Reading a Binder Interface One Mutation at a Time

The target here is Prostate and testis expressed 1 from bats (Chiroptera), a small, cysteine-rich protein of the Ly6/uPAR type; the stretch shown may be only one domain of it. The binder is a minibinder of 66 residues, built from three helices joined by short loops. Every structure and every outcome below was computed, and nothing was measured in a laboratory.

Target sequence: MDRSLLRGLPVLFCCFRVLSGSFLDREYADSVQCTMCHIKFPGQKCTKGRGICFATTEEACTVGTIVKSDGTPWLTFMGCLKNCANVNNIKWSIYFVNFQCCRSHHFCNEQI

Starting binder sequence: QINFESDEEIAAYRLSMFGSPEERKEFLKELRKAAKNPGEKDILNSYLSVLKRMYPEEYKEFLKEQ

Folding the sequences together gives this model.
């Protein structure tokens, strides 16, 4: 039963897209809501760009950090990122950057 | 894992998160205020290099503001 219901949902969802020509927000129904913060420093609230963004099907919620090699953090950011991929310890000047991506639920990039 | 060939590629990837010129400007203003040591300034300069290449009018306006 559950597998039959799952197999039916994509077809029904496609039909709703066709029928929802009068509902311009159909694409937003497929989106996931993400925590947004353009820049946040350690131990502080979001400095700029606090809010919510809507990740499209090509985007994911992301949380990123820039840290020094000794693990000392400099800044954190959160938002919606196209072609999001997990990135670990990629060098950027004398710092390292990490990106983590998720789409599992709304606000999955918010601190657990 | 994505491989970046330069600091500017990382900056471009990050800048793709902003939906407007105003969002980019406000972010860069805060980053400029925060970037004090050479490593932080290098990161800022990576962003500015991308801005100059991809959004030249925004770059000109950003340079005029203190």
């Amino acid at each position: 039963m559950d597998r039959s219901l799952l197999r039916g949902l994509p077809v029904l969802f496609c039909c709703f897209r066709v029928l929802s020509g009068s509902f311009l927000d159909r694409e937003y129904a497929d989106s996931v809501q993400c925590t947004m913060c353009h820049i946040k420093f350690p131990g502080q609230k979001c400095t700029k760009g606090r809010g919510i963004c809507f990740a499209t099907t090509e985007e994911a919620c992301t949380v990123g950090t820039i840290v020094k090699s000794d693990g000392t953090p400099w800044l954190t950011f959160m938002g919606c990122l196209k072609n999001c991929a997990n990135v670990n310890n990629i060098k950027w000047s004398i710092y390292f950057v990490n990106f983590q991506c998720c789409r599992s639920h709304h606000f999955c990039n918010e601190q657990i | 894992q994505i491989n970046f060939e330069s600091d500017e590629e990382i900056a471009a990837y990050r800048l793709s998160m902003f939906g407007s010129p105003e969002e980019r400007k406000e972010f860069l203003k805060e980053l400029r205020k925060a970037a004090k040591n050479p490593g932080e300034k290098d990161i800022l300069n990576s962003y500015l290099s991308v801005l100059k290449r991809m959004y030249p009018e925004e770059y000109k306006e950003f340079l005029k503001e203190q």

The modelled site is mostly a strand surface rich in aromatic and greasy side chains. Trp74, Trp92 and Tyr95 form one patch, with Ile66 close by. Phe77, Leu81 and Phe99 belong to another, and Ile39, Val87, Ile90 and Val97 add more nonpolar surface. Charge is scattered among them, with Lys48 and Lys68 on the positive side and Glu59 on the negative.

In the starting model, all three binder helices touch this surface. Helix 1 brings Asp7, Ile10, Tyr13, Arg14 and Met17; helix 2 brings Glu23, Glu30 and Leu31; helix 3 brings Glu40, Asp42, Ile43 and Ser46. Each mutation below was made in the best sequence found so far, called the parent sequence.

The first mutation was tyrosine in place of Ile43, in helix 3 of the binder. In this mutant, the binder's predicted hold on the target was much weaker. Ile43 had sat against the target's Ile66, Trp74, Trp92 and Tyr95, whereas the mutant gave no dependable pose from which to read new contacts. Tyrosine is bulkier and carries a polar hydroxyl, which may suit this nonpolar spot poorly. The parent sequence stayed as it was.

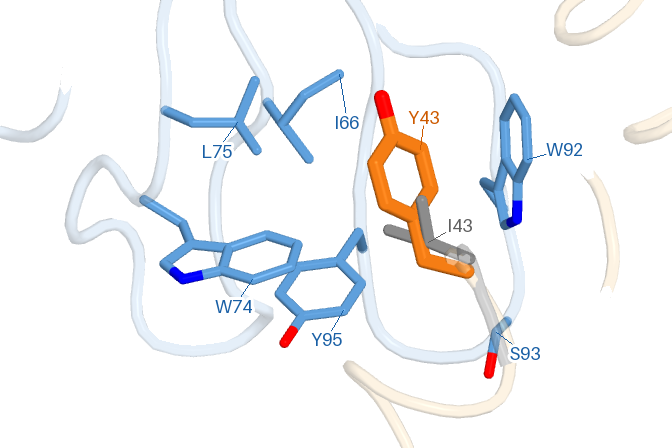
Tyrosine in place of Ile43, near the target's Trp74, Trp92 and Tyr95; the old side chain is gray, the new one orange and the target's residues blue. Dashes in these pictures mark polar contacts in a single prediction; the text counts only contacts that most of the models share.

Next came glutamine in place of Ser16, in helix 1. In our computational screen, this mutation was predicted to strengthen binding. Ser16 had made only marginal contact with the target's Leu81, while Gln16 rested firmly against it. The longer side chain probably helps simply by reaching further. This mutant became the new parent sequence.

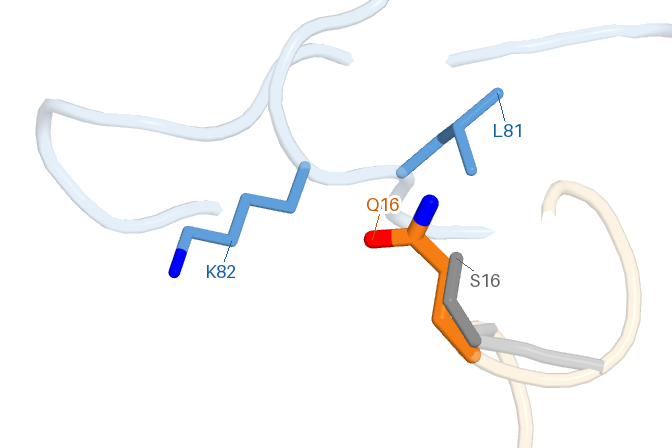
Glutamine in place of Ser16, with the target's Leu81 and Lys82.

The third mutation put tyrosine in place of Glu40, in helix 3. With it in place, predicted binding was far weaker than for the parent sequence. Glu40 had formed a salt bridge with the target's Lys68 and a hydrogen bond with Trp74, and had also touched Tyr95. The mutant's pose was too uncertain to interpret, but tyrosine has no negative charge to offer the lysine, a likely part of the problem. The parent sequence was kept.

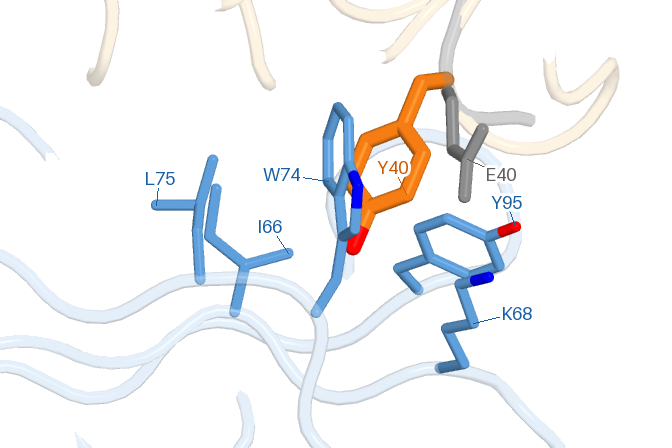
Tyrosine in place of Glu40, with the variant laid onto the earlier design's pose, near the target's Lys68, Trp74 and Tyr95.

Methionine in place of Ile10, in helix 1, followed. In this mutant, recognition of the target was predicted to be much poorer than in the parent sequence. Locally nothing seemed amiss: Met10 kept the contacts with the target's Trp92 and Val97 and added Ile90. Elsewhere, though, the binder's Tyr13 lost a hydrogen bond to the backbone of Asn83, Leu31 lost Ile39, and Glu40 lost its salt bridge with Lys68. New hydrogen bonds appeared from the backbone of Gly39 to Ser93 and from Glu40 to Tyr95. The losses may outweigh these gains, though the contacts do not prove it. The parent sequence did not change.

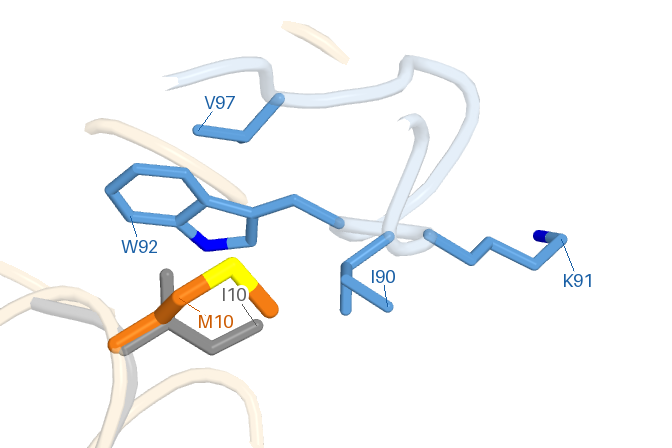
Methionine in place of Ile10, with the old binder laid onto the new pose, near the target's Ile90, Trp92 and Val97.

Then lysine was placed where Arg14 had been, in helix 1. This mutation may render the binder far less potent at binding the target than the parent sequence, according to the prediction. Arg14 had hydrogen-bonded to the backbone of the target's His38 and lain against Phe77 and Phe99. No reliable pose emerged for Lys14. Since lysine is also positively charged, charge alone does not seem to replace what arginine does here. The parent sequence stood.

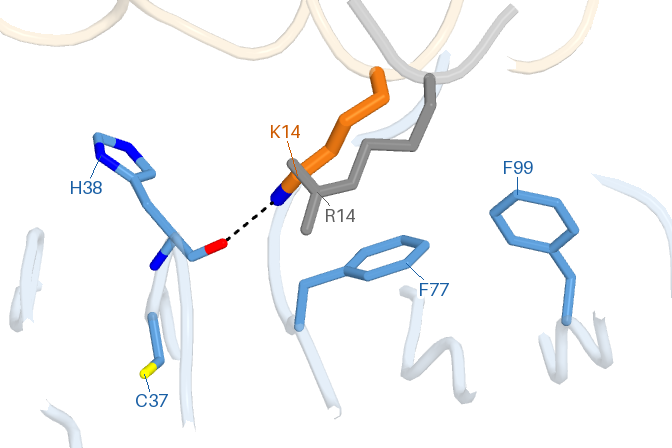
Lysine in place of Arg14, near the target's His38, Phe77 and Phe99.

The next mutant carried leucine in place of Phe4, in the loop before helix 1. The binder's predicted hold on the target was essentially unchanged. Phe4 had touched the target's Val87; Leu4 only grazed Ile90. Small shifts nearby brought Ile2 to Asn83 instead of Ala85, Ile10 to Ile90 and Phe27 to His38. Both side chains are nonpolar, which may be why the swap was tolerated. With no clear advantage, it was not carried forward.

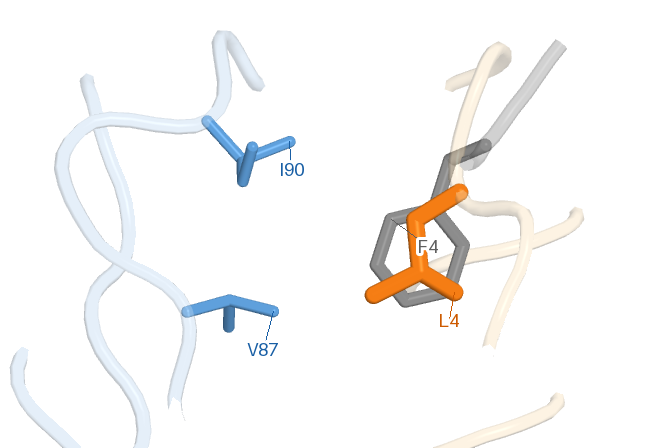
Leucine in place of Phe4, with the target's Val87 and Ile90.

Position 14 came up again, this time with methionine in place of Arg14. In our computational screen, this mutation was predicted to leave binding about the same. The hydrogen bond to the backbone of His38 disappeared, but Met14 touched the target's Phe77, Trp92 and Phe99. The binder's Phe27 gained His38, while Phe4, Ile10 and Gln16 lost their contacts with Val87, Val97 and Leu81. Nonpolar contact with the aromatic residues may make up for the missing hydrogen bond, something the charged lysine apparently did not manage. The parent sequence kept its arginine.

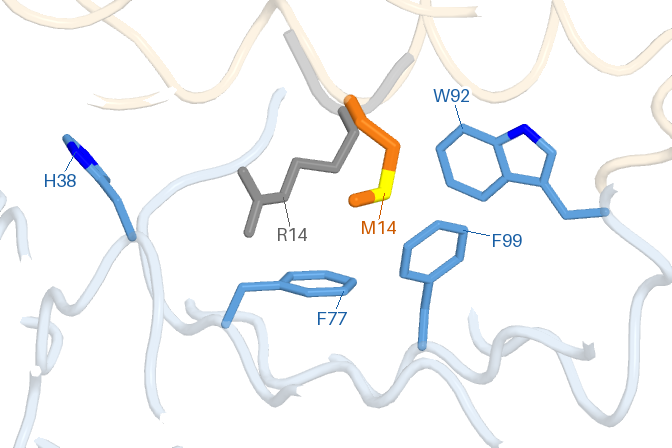
Methionine in place of Arg14, near the target's His38, Phe77, Trp92 and Phe99.

In helix 3, lysine was tried in place of Ser46. With this mutation in place, binding to the target was predicted to be much weaker than for the parent sequence. Ser46 had hydrogen-bonded to the target's Trp92 and rested against it. The lysine mutant yielded no trustworthy placement. A long, charged side chain is probably a poor substitute for a small polar one at this aromatic contact. The parent sequence remained.

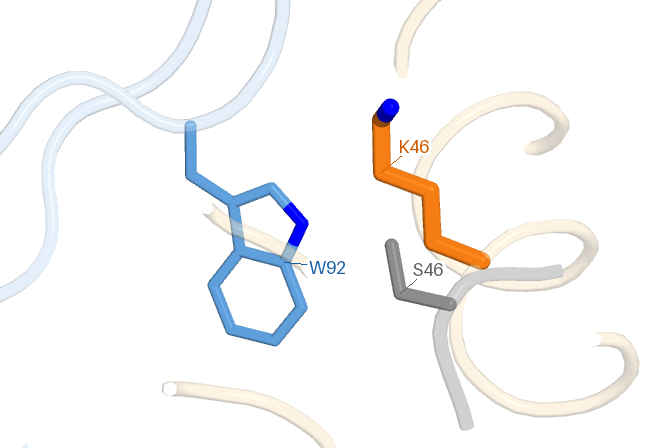
Lysine in place of Ser46, with the target's Trp92.

Glutamate in place of Asp7, near the start of helix 1, was next. In this mutant, predicted recognition of the target was far poorer than in the parent sequence. Glu7 kept both the contact with the target's Trp92 and the hydrogen bond to the backbone of Ser93. However, the binder's Tyr13 lost its hydrogen bond to the backbone of Ala85, Gln16 lost Leu81 and Ala35 lost Trp74. The extra length of glutamate may disturb the fit even though the charge is the same. The mutation was dropped.

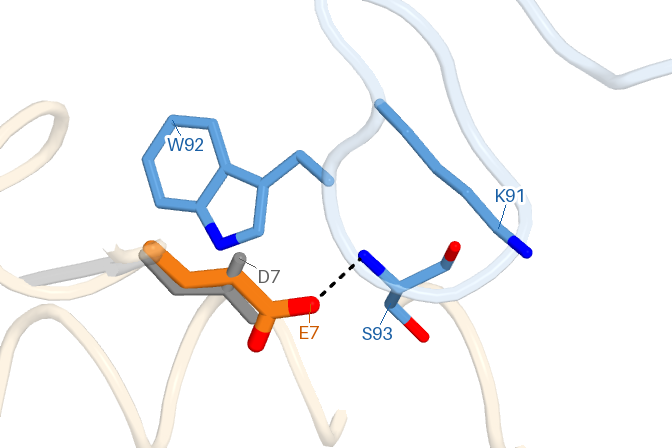
Glutamate in place of Asp7, near the target's Lys91, Trp92 and Ser93.

Helix 3 then received phenylalanine in place of Glu40. The mutation may render the binder, relative to the parent sequence, far less potent at binding the target, again by prediction. The glutamate's salt bridge with Lys68 and hydrogen bond with Trp74 were at stake, and the model found no settled pose for the replacement. Like tyrosine at this position, phenylalanine lacks the negative charge that matches Lys68. The parent sequence held.

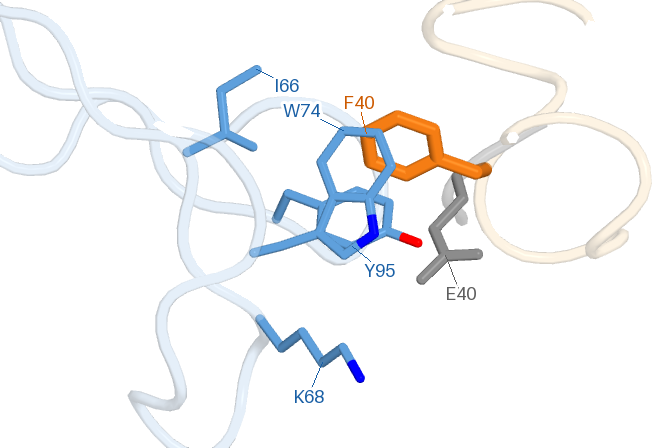
Phenylalanine in place of Glu40, near the target's Lys68, Trp74 and Tyr95.

Serine in place of Leu31, in helix 2, came next. In this mutant, the binder's predicted hold on the target was much weaker. Leu31 had covered the target's Ile39 and Trp74, and the serine mutant gave no pose worth reading. Serine is smaller and polar, so it probably cannot supply the same greasy contact. The parent sequence was unaltered.

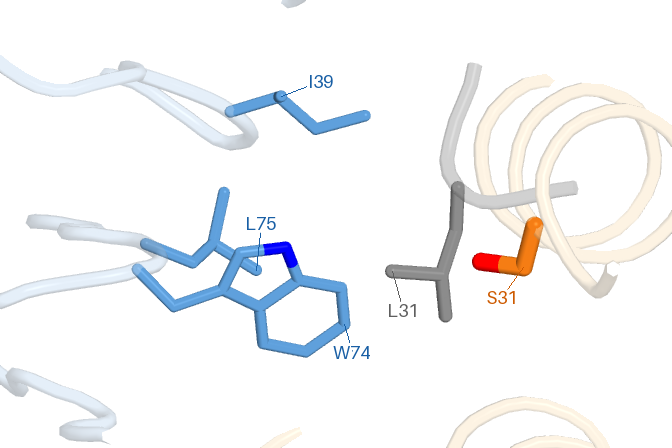
Serine in place of Leu31, near the target's Ile39, Trp74 and Leu75.

Attention moved to the loop after helix 1, with lysine in place of Gly19. In our computational screen, this mutation was predicted to strengthen binding. Gly19 had made no lasting contact with the target, whereas Lys19 formed a salt bridge with Glu59. The pairing of opposite charges is the likeliest reason, and it came despite Phe4 losing its contact with Val87. This mutant became the new parent sequence, carrying both Gln16 and Lys19.

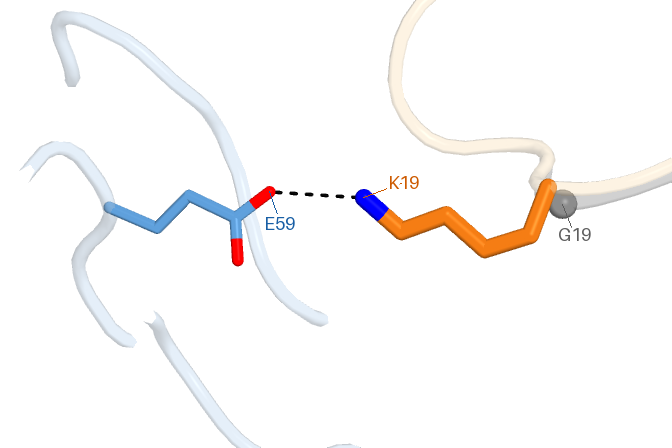
Lysine in place of Gly19, with the target's Glu59.

The following mutation was aspartate in place of Glu23, in helix 2. With it in place, predicted binding was about the same as for the parent sequence. Both side chains touched the target's His38. They share a negative charge and differ only modestly in length, which fits the small effect. The parent sequence kept its glutamate.

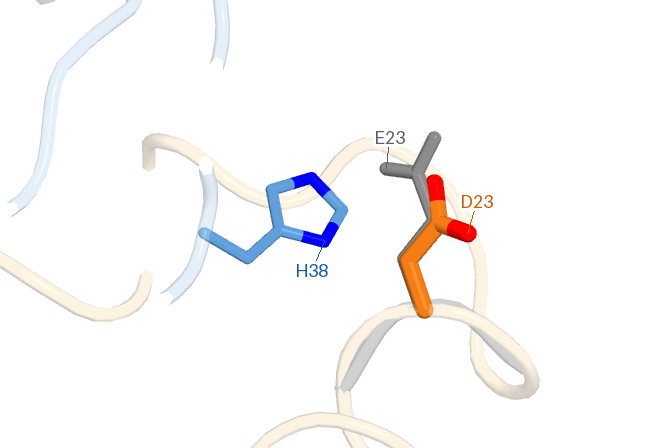
Aspartate in place of Glu23, with the target's His38.

Back in the first loop, glutamine replaced Phe4. Recognition of the target was predicted to be much poorer than in the parent sequence. Phe4 now made only a light contact with the target's Ile90, so little was visibly at stake, and the mutant's own pose was unresolved. Leucine had been tolerated here, so the polarity of glutamine may be the trouble, but the contacts alone do not explain so large a drop. Phe4 stayed.

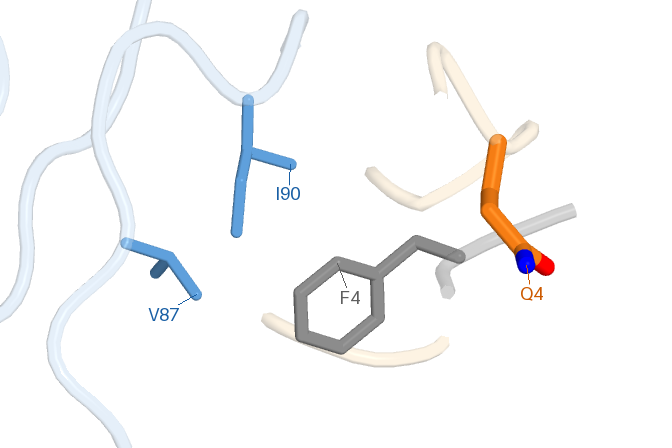
Glutamine in place of Phe4, with the target's Val87 and Ile90.

In helix 1, lysine was then put in place of Met17. It may render the binder far less potent at binding the target than the parent sequence, the prediction suggests. Met17 had nestled among the target's Thr62, Phe77, Gly79 and Leu81, and the mutant lacked a convincing pose. A positive charge is probably unwelcome in such largely nonpolar surroundings. The parent sequence was retained.

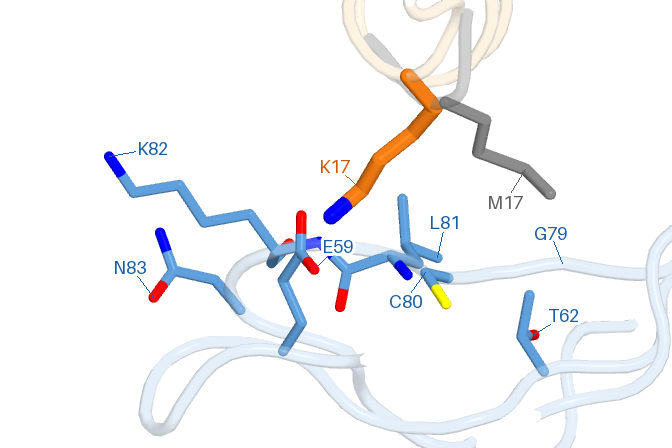
Lysine in place of Met17, with the variant laid onto the earlier design's pose, near the target's Thr62, Phe77 and Leu81.

Leu31 was revisited with glutamate in its place. In this mutant, the binder's predicted hold on the target was much weaker. The leucine's contacts with the target's Ile39 and Trp74 were again the ones at risk, and again no firm pose resulted. Glutamate is longer than serine but also polar, so lost greasiness is an explanation that fits both mutants. The parent sequence went on unchanged.

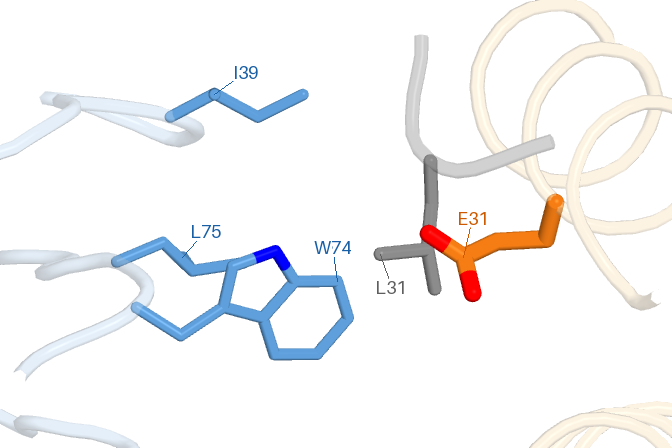
Glutamate in place of Leu31, near the target's Ile39, Trp74 and Leu75.

Asp7 was also tested again, with asparagine in its place. In our computational screen, this mutation was predicted to weaken binding greatly. Yet Asn7 kept the contact with the target's Trp92 and the hydrogen bond to the backbone of Ser93. The contacts therefore do not explain the result; the loss of negative charge is one possible cause. The parent sequence kept its aspartate.

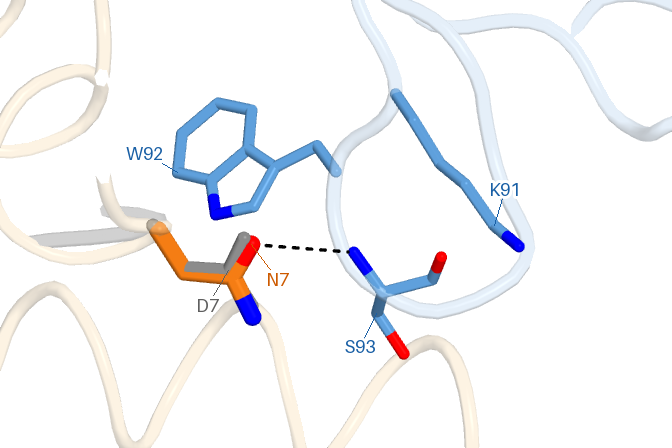
Asparagine in place of Asp7, near the target's Lys91, Trp92 and Ser93.

Finally, phenylalanine took the place of Asn37, in the loop before helix 3. With this mutation in place, predicted binding was about the same as for the parent sequence. Asn37 had hydrogen-bonded to the target's Tyr95, while Phe37 only brushed Lys68 and Tyr95. That hydrogen bond seems to add little, or the new contact offsets its loss. The mutation was not adopted.

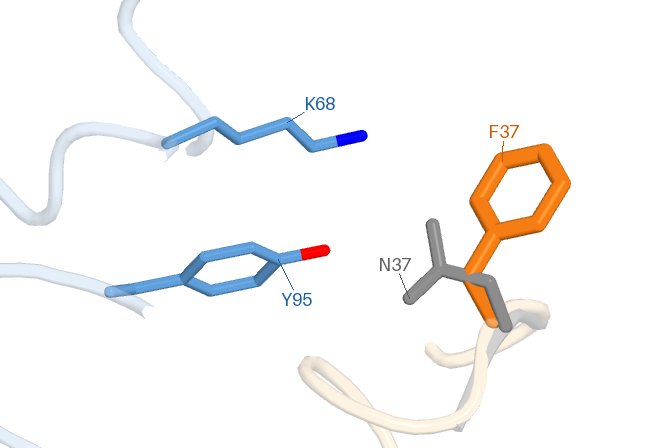
Phenylalanine in place of Asn37, with the target's Lys68 and Tyr95.

The best design overall was therefore the parent sequence with glutamine at position 16 and lysine at position 19. It was predicted to bind far better than the starting design, and its modelled interface is well defined.

Final binder sequence: QINFESDEEIAAYRLQMFKSPEERKEFLKELRKAAKNPGEKDILNSYLSVLKRMYPEEYKEFLKEQ

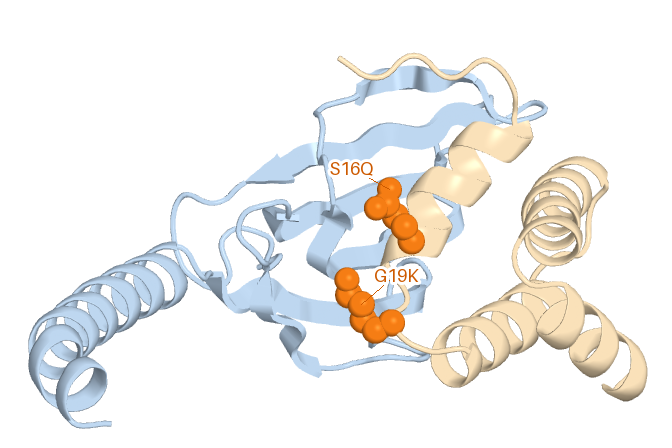
The whole final complex, with the target pale blue, the binder pale orange and the side chains that differ from the start shown as orange spheres.

What does this target want from a binder? The predictions favor nonpolar side chains against its greasy surface: leucine at position 31 facing Ile39 and Trp74, isoleucine at 43 by Trp74, Trp92 and Tyr95, and methionine at 17 by Phe77 and Leu81. Isoleucine is also preferred at 10, where even methionine fared badly. Position 4 accepts phenylalanine or leucine but not glutamine.

They favor acids at two places. Glutamate at 40 answers Lys68, and both aromatic replacements did badly. Aspartate at 7 seems exacting, since neither a longer acid nor a neutral relative would do, for reasons the contacts only partly show. Position 23 is more relaxed and takes either acid beside His38. Position 14 accepts arginine or methionine but not lysine, and a small serine is preferred to lysine at 46 beside Trp92.

The two gains came at the edges of existing contacts, with a longer polar side chain at 16 reaching Leu81 and a lysine at 19 meeting Glu59. The predictions thus favor filling weakly used positions with side chains matched to the target residue opposite, while avoiding polar or charged groups at the greasy core and leaving the acids at 7 and 40 alone.